The target was a type II toxin-antitoxin system PemK/MazF family toxin from Carnobacterium maltaromaticum.

Target sequence: MYKSKQGDILFINLNPTKGYEQSGIRPVVVVSNDVYNSFSPIRIIAPITNTNREFPLNVKLPDSIKTTGTVICQHIRAVDTEQREATFKEKLPAETLEKILAIVPNLF

Starting binder sequence: SDVEDFKKKYEEIKKAYKKLKKALKKGKKTGNYDEARKTLKKYYKVFAKNMDVNIGYPKKYSNEDLAKLIDAHKDIVKRFGAAYYAEMLEEQ

In silico complex, binder last:
């Protein structure tokens, strides 16, 4: 499905990764830009977890939205959202998305 | 180490993307985008290998859409670079 956009929170079925991460239906944020997103169902996503670990590139979700947790910006993946049957949950507030997107300029 | 492995993945994608941008620039100058299309196919193989995702070759893009797609990948490559540096910091 070509419909998800940058800043969307999706539910997606992720395969087990090597290490301690579990598979299953998990919330993620689309971080890829919408020009890229228009060409295929492939999305660059960052996972949302309930970790309390402090790390400078973790972005906590605001209390104002339904999804809870923290966006782990360093653990991005490319996923086929059509093959994994991703479903839309809600959009991030703009200020939260801006924090996530600003990480790229600050590292280069 | 895991950080060194991620560094190699990022550098391989970055190198492949640089070749793709160069091929696109030549296509814009000459009006012949065959090299850009061939290089995009090679870039996708590198991307799929390193990101563990199955990406199909885009067979029917116009020259304009090809250029838009290649330019949009600049942000994608930067985000993987940022993720690499973040992973390096987390490992410390």
């Amino acid at each position: 499905m070509y419909k998800s956009k940058q800043g969307d929170i999706l539910f997606i079925n992720l395969n087990p990764t090597k290490g301690y991460e579990q598979s299953g239906i998990r919330p993620v944020v689309v971080v890829s830009n919408d020009v890229y997103n228009s060409f295929s169902p492939i999305r660059i996503i960052a996972p949302i977890t309930n970790t309390n670990r402090e790390f400078p590139l973790n972005v906590k979700l605001p209390d104002s939205i339904k999804t809870t947790g923290t966006v782990i910006c360093q653990h991005i993946r490319a996923v086929d959202t059509e093959q994994r049957e991703a479903t839309f949950k809600e959009k991030l507030p703009a200020e939260t998305l801006e924090k996530i997107l600003a990480i790229v300029p600050n590292l280069f | 180490s895991d950080v060194e492995d991620f560094k190699k993945k990022y550098e391989e994608i970055k190198k492949a993307y640089k070749k793709l941008k160069k091929a696109l620039k030549k296509g814009k100058k000459t009006g012949n985008y065959d090299e850009a299309r061939k290089t995009l196919k090679k870039y996708y193989k590198v991307f799929a290998k390193n990101m563990d995702v199955n990406i199909g070759y885009p067979k029917k893009y116009s020259n304009e859409d090809l250029a838009k797609l290649i330019d949009a990948h600049k942000d994608i490559v930067k985000r993987f670079g940022a993720a690499y540096y973040a992973e390096m910091l987390e490992e410390q």

All structures and binding effects here were predicted rather than measured, and may be mistaken.

## Variant 1

The binder received Y10Q and A86Y, and predicted binding declined sharply. Tyr10 had rested against target Phe108, and Ala86, in the third helix, against target Leu57 and Gln74. No reliable complex emerged, so lost aromatic contact could not be distinguished from crowding by the new tyrosine.

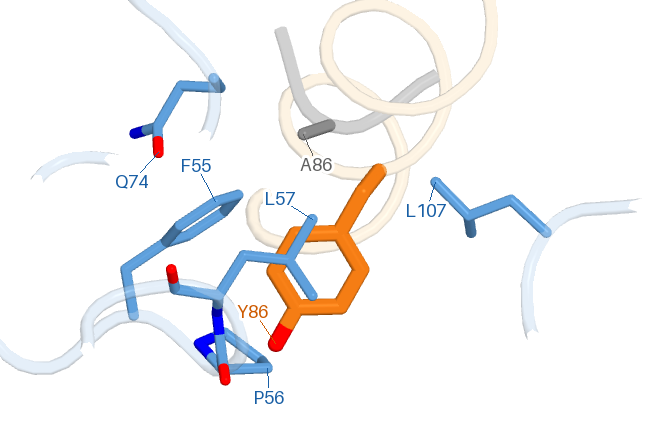
A86Y overlaid on the earlier pose near target Phe55, Leu57 and Gln74, with the old side chain gray, the new orange and target residues blue. Only one of the repeated predictions is pictured each time, with dashes for its possible hydrogen bonds; only those that persist from model to model count as bonds in the text.

## Variant 2

With F47Y, V53I, D75E and E90D, predicted affinity was far below the starting design's. Phe47 and Val53 had met target Ala78, while Asp75 and Glu90 had hydrogen-bonded to target Asn33 and Gln74. The model could not place this variant with confidence, although each mutation was conservative.

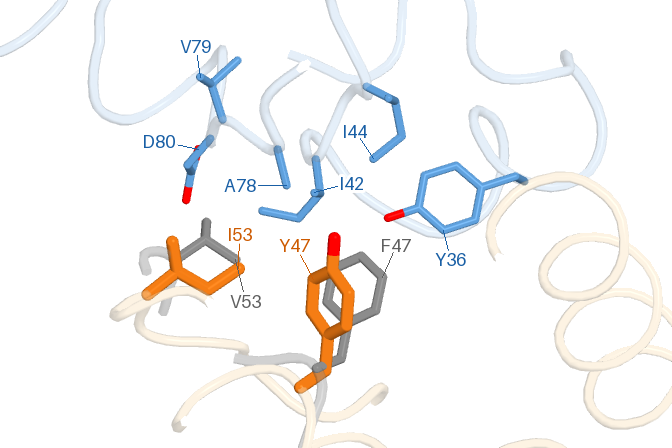
V53I and F47Y overlaid on the earlier pose near target Ile42, Ala78 and Val79.

## Variant 3

Combining F47Y and E87S was likely a major setback, and left the binding mode unresolved. Tyrosine may have put a hydroxyl in nonpolar surroundings near target Ala78, while serine was perhaps too short to keep Glu87's hydrogen bond to target His75.

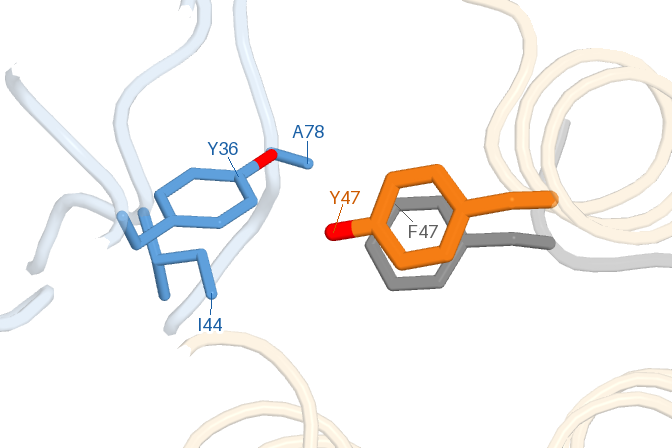
F47Y beside target Tyr36, Ile44 and Ala78.

## Variant 4

The Y61L and K68F mutations greatly reduced predicted affinity. Both original residues, one in a loop and one in the third helix, had leaned on target Phe39. Greasier replacements might have seemed suited to that ring, but yielded no credible complex.

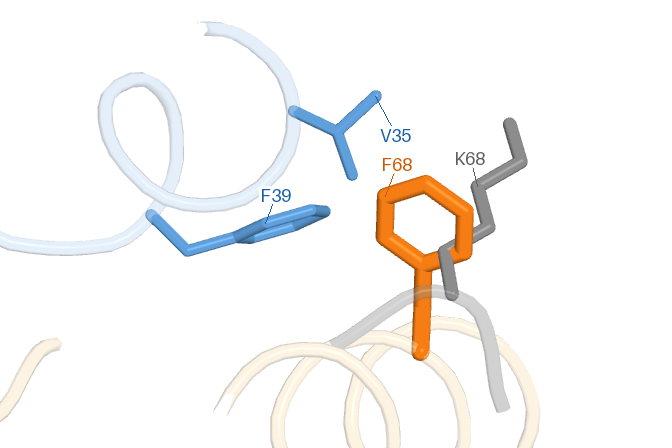
K68F beside target Val35 and Phe39.

## Variant 5

The binder received M51Q and E90Y, and predicted binding was essentially unchanged. Gln51, in the second helix, kept methionine's contact with target Ala78 and added a hydrogen bond to its backbone. Tyr90 stayed against target Phe55 but hydrogen-bonded to target Arg53 instead of Gln74. Elsewhere, Asp75 lost its bond to target Asn33 and Lys78 left target Phe108, so gains and losses may have cancelled. The starting design remained the current lead.

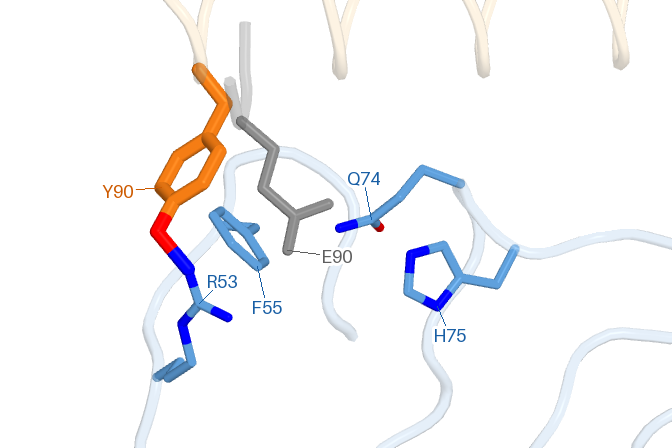
E90Y beside target Arg53, Phe55 and Gln74.

## Variant 6

With R79K, F80Q, A82W and L89Y, predicted affinity was much lower than the current lead's. All four lay in the third helix, and no dependable pose was found. Glutamine withdrew Phe80's ring from target Ile44 and Ile76, and tryptophan may have overfilled Ala82's place beside target Val104 and Leu107.

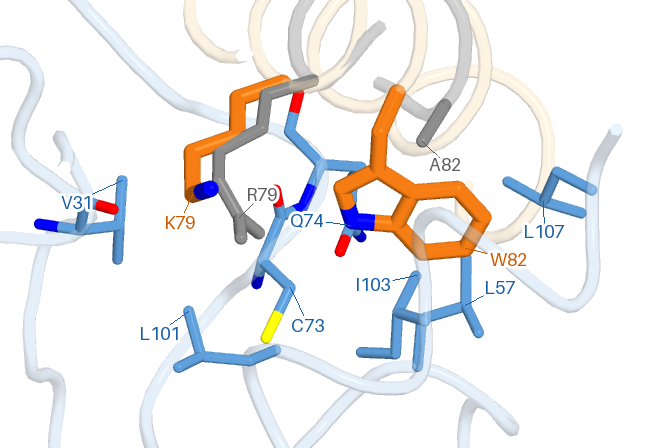
A82W and R79K overlaid on the earlier pose near target Val31, Leu101 and Leu107.

## Variant 7

Pairing K68H with F80R was likely a severe setback, with no convincing placement on the target. Arginine brought charge to the hydrophobic patch of target Ile44 and Ile76, a plausible penalty, though histidine near target Phe39 may have contributed.

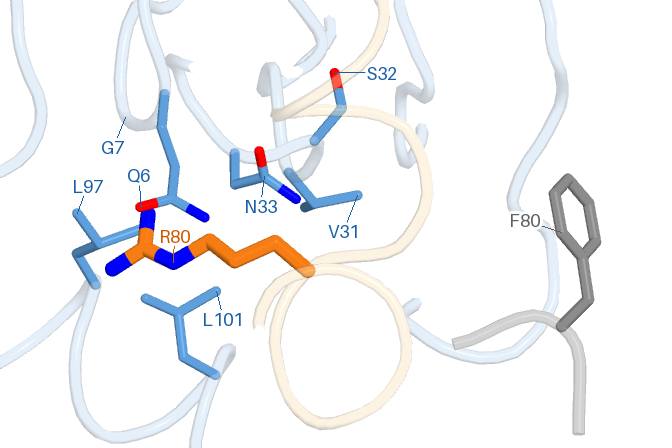
F80R overlaid on the earlier pose near target Val31, Ser32 and Asn33.

## Variant 8

The I55T and F80W mutations reduced predicted affinity. Loop residue Ile55 had only grazed target Ile42, and threonine made no lasting contact. Trp80 kept target Ile76 but lost Ile44. Meanwhile Phe47 shifted from target Ala78 to Tyr36, Val53 left target Val79, and Tyr61 left target Phe39. The larger ring may have unsettled its neighbors, though the loop mutation could also have done so.

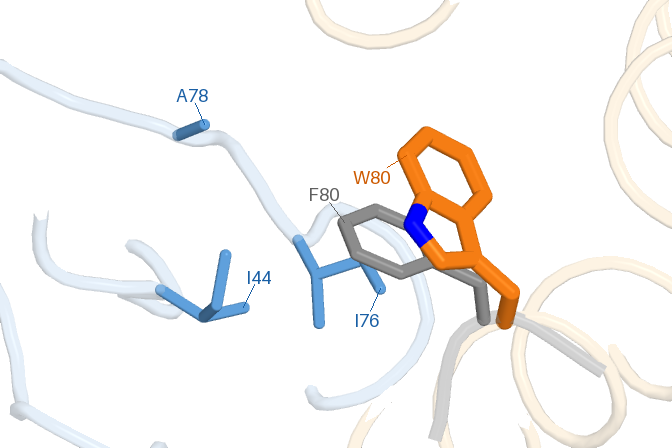
F80W beside target Ile44, Ile76 and Ala78.

## Variant 9

The binder received A72Q, I76Y, R79A and Y85H, and predicted binding fell steeply. Ala72 had sat against target Val35 and Tyr36, and Ile76 against target Ser32, Tyr36 and Ile44. Enlarging both may have pushed the helix away, but without a trustworthy structure no single mutation could be blamed.

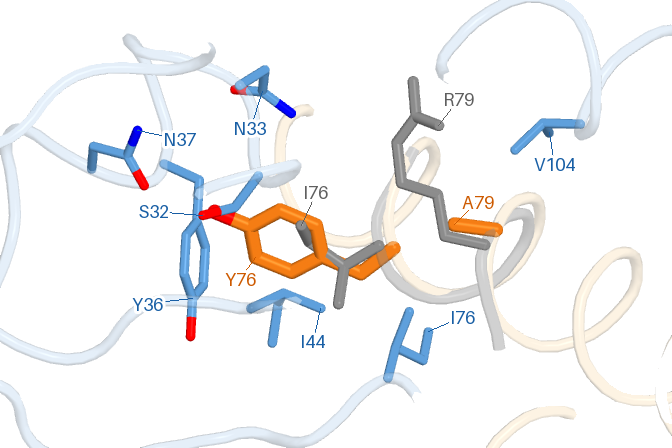
I76Y and R79A overlaid on the earlier pose near target Tyr36, Ile44 and Val104.

## Variant 10

With F47H, K68G, R79H and A86E, predicted affinity was far below the current lead's, and the pose was uncertain. Histidine made the contact with target Ala78 more polar, glycine could have loosened the third helix, and glutamate put charge near target Leu57.

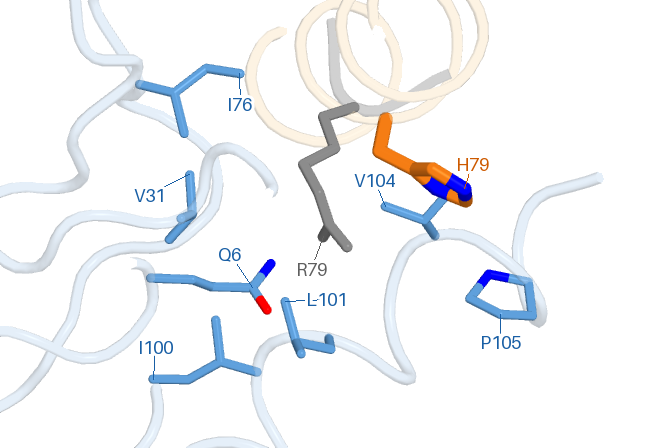
R79H overlaid on the earlier pose near target Val31, Leu101 and Val104.

## Variant 11

Together, N54L, I76L, F80E and E90R were likely a large setback. No well-defined complex formed in the model. Once again a charge replaced Phe80 against the two target isoleucines, although arginine could also have disturbed Glu90's bond to target Gln74.

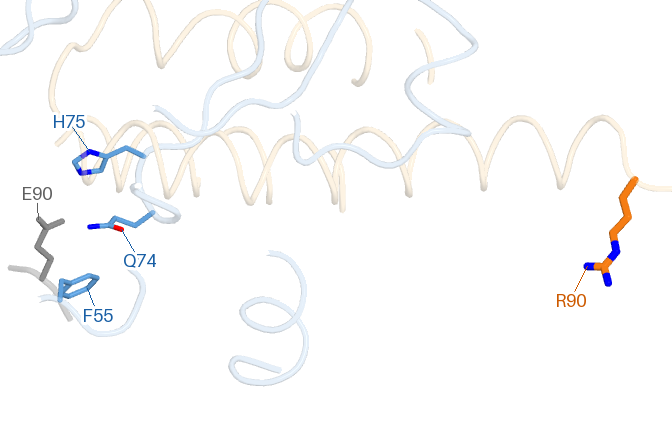
E90R overlaid on the earlier pose near target Phe55, Gln74 and His75.

## Variant 12

The A72F and E90Y mutations greatly reduced predicted affinity, leaving no reliable pose. Because Tyr90 had been tolerated in variant 5, suspicion fell on Phe72. Ala72 had been close enough to hydrogen-bond to target Asn33 through the backbone, probably leaving no room for a ring.

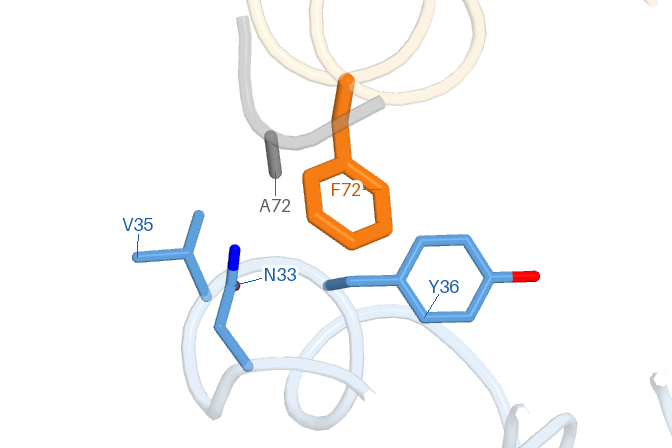
A72F beside target Asn33, Val35 and Tyr36.

## Variant 13

The binder received N54P, K74M, R79L and A86L, and predicted binding improved. Leu79 lay against target Val31 and Val104, where arginine had met Leu101 and Val104. Leu86 extended alanine's contacts to target Phe55 and Cys73. Pro54 only brushed the target and Met74 made no stable contact, but Val53 gained target Ile42, while Asp75 lost its bond to target Asn33. All four mutations entered the current lead.

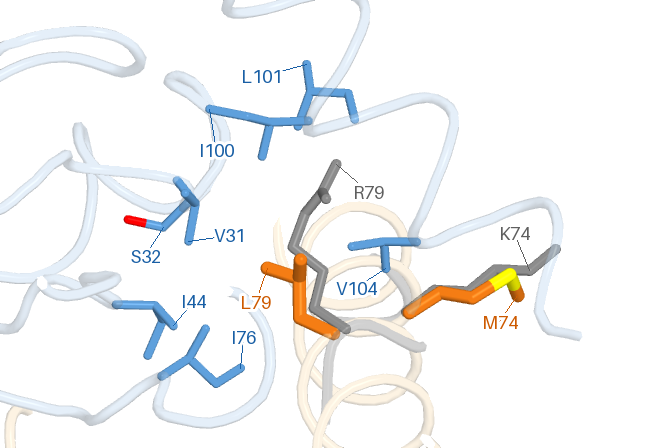
R79L and K74M with target Val31, Leu101 and Val104.

## Variant 14

With the reversions L79R and L86A, predicted affinity about matched the current lead's. Arg79 hydrogen-bonded to the backbone of target Leu101, and Ala86 kept all of leucine's partners except target Cys73. Val53 and Ala82 also lost hydrophobic contacts.

The earlier gain therefore seemed not to require the leucines, which pointed to Pro54 or Met74. Proline may have stiffened the loop, but the contacts did not settle this. The current lead kept both leucines.

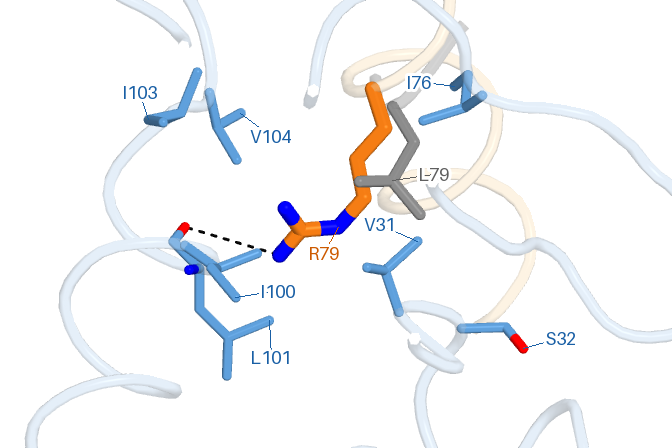
L79R beside target Val31, Leu101 and Val104.

## Variant 15

Combining F47L, L69I, F80W and A82P was likely a major setback, with no credible docking. Proline probably distorted the third helix near target Val104. The variant also lost Phe47's ring and repeated the tryptophan of variant 8, so several causes were possible.

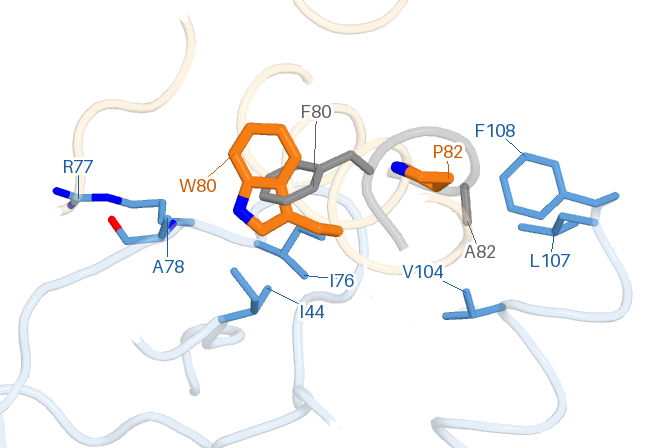
F80W and A82P overlaid on the earlier pose near target Ile44, Ile76 and Val104.

## Variant 16

The F47L and E87D mutations sharply reduced predicted affinity and left the complex unresolved. Leucine may have filled the space by target Ala78 poorly, and the shorter aspartate may have missed target His75. As in variant 3, the two positions could not be separated.

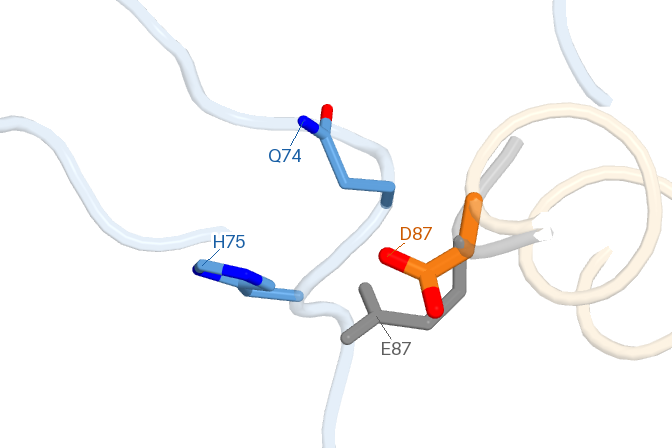
E87D beside target Gln74 and His75.

## Variant 17

The binder received G56F and H73N, and predicted binding improved. Gly56 had scarcely reached target Phe39, whereas phenylalanine settled against target Ser40 and Pro41. Asn73 preserved histidine's contact with target Tyr36, and Pro54 now rested on target Asp80. The added aromatic surface was a plausible, though unisolated, source of the gain. Both mutations joined the current lead.

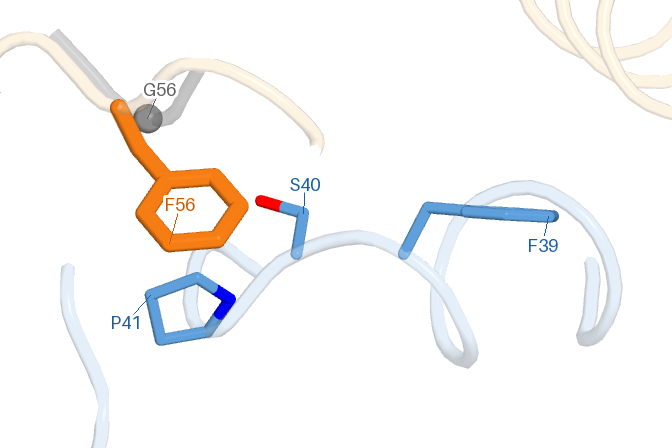
G56F beside target Phe39, Ser40 and Pro41.

## Variant 18

With M51Q and E87R, predicted affinity was higher than the current lead's. Gln51 again hydrogen-bonded to the backbone of target Ala78. Arg87 traded glutamate's bond to target His75 for one to the backbone of target Gln74, and Phe47 gained target Ile44. Long polar side chains seemed suited to reaching these backbone groups, though neither mutation was tested alone. Both were kept.

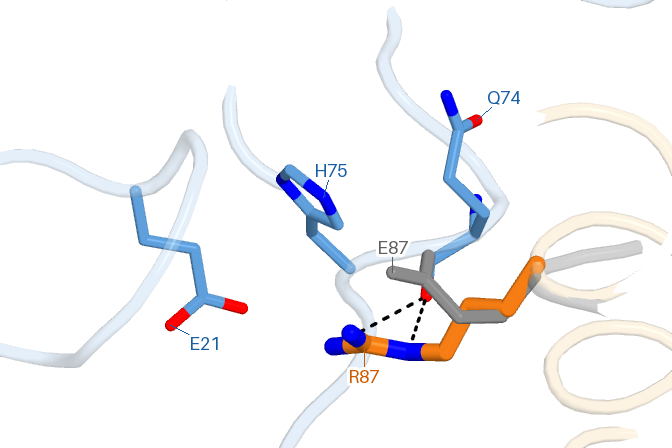
E87R beside target Glu21, Gln74 and His75.

## The resulting design

Variant 18 was the best overall, with predicted binding far better than the starting design's. It carried M51Q, N54P, G56F, H73N, K74M, R79L, A86L and E87R.

Final binder sequence: SDVEDFKKKYEEIKKAYKKLKKALKKGKKTGNYDEARKTLKKYYKVFAKNQDVPIFYPKKYSNEDLAKLIDANMDIVKLFGAAYYLRMLEEQ

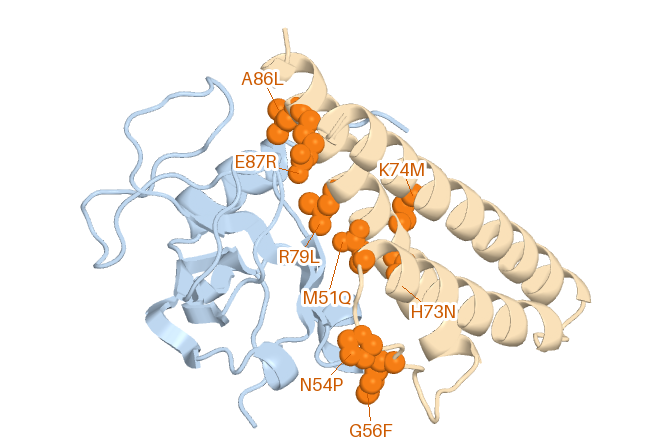
The final complex, with the target pale blue, the binder pale orange and side chains differing from the start as orange spheres.

## What the target favored

The predictions favored a hydrophobic center, with binder Phe47, Val53, Ile76 and Phe80 covering target Ile42, Ile44, Ile76 and Ala78. Beside it, they favored a small residue at binder position 72 against target Val35 and Tyr36, with Leu69 and Phe56 around target Phe39. Further along the helix, position 79 accepted leucine or arginine near target Val104, and position 86 accepted leucine or alanine near target Leu57. Long polar side chains suited positions 51, 87 and 90, hydrogen-bonding to target Ala78 and Gln74.

The predictions disfavored every variant that replaced Phe47 or Phe80, enlarged Ala72, altered Ala82 or shortened Glu87. Those mutations always came with others, so they marked likely hazards: charge in the hydrophobic center, bulk where the helix lay close, and proline within that helix.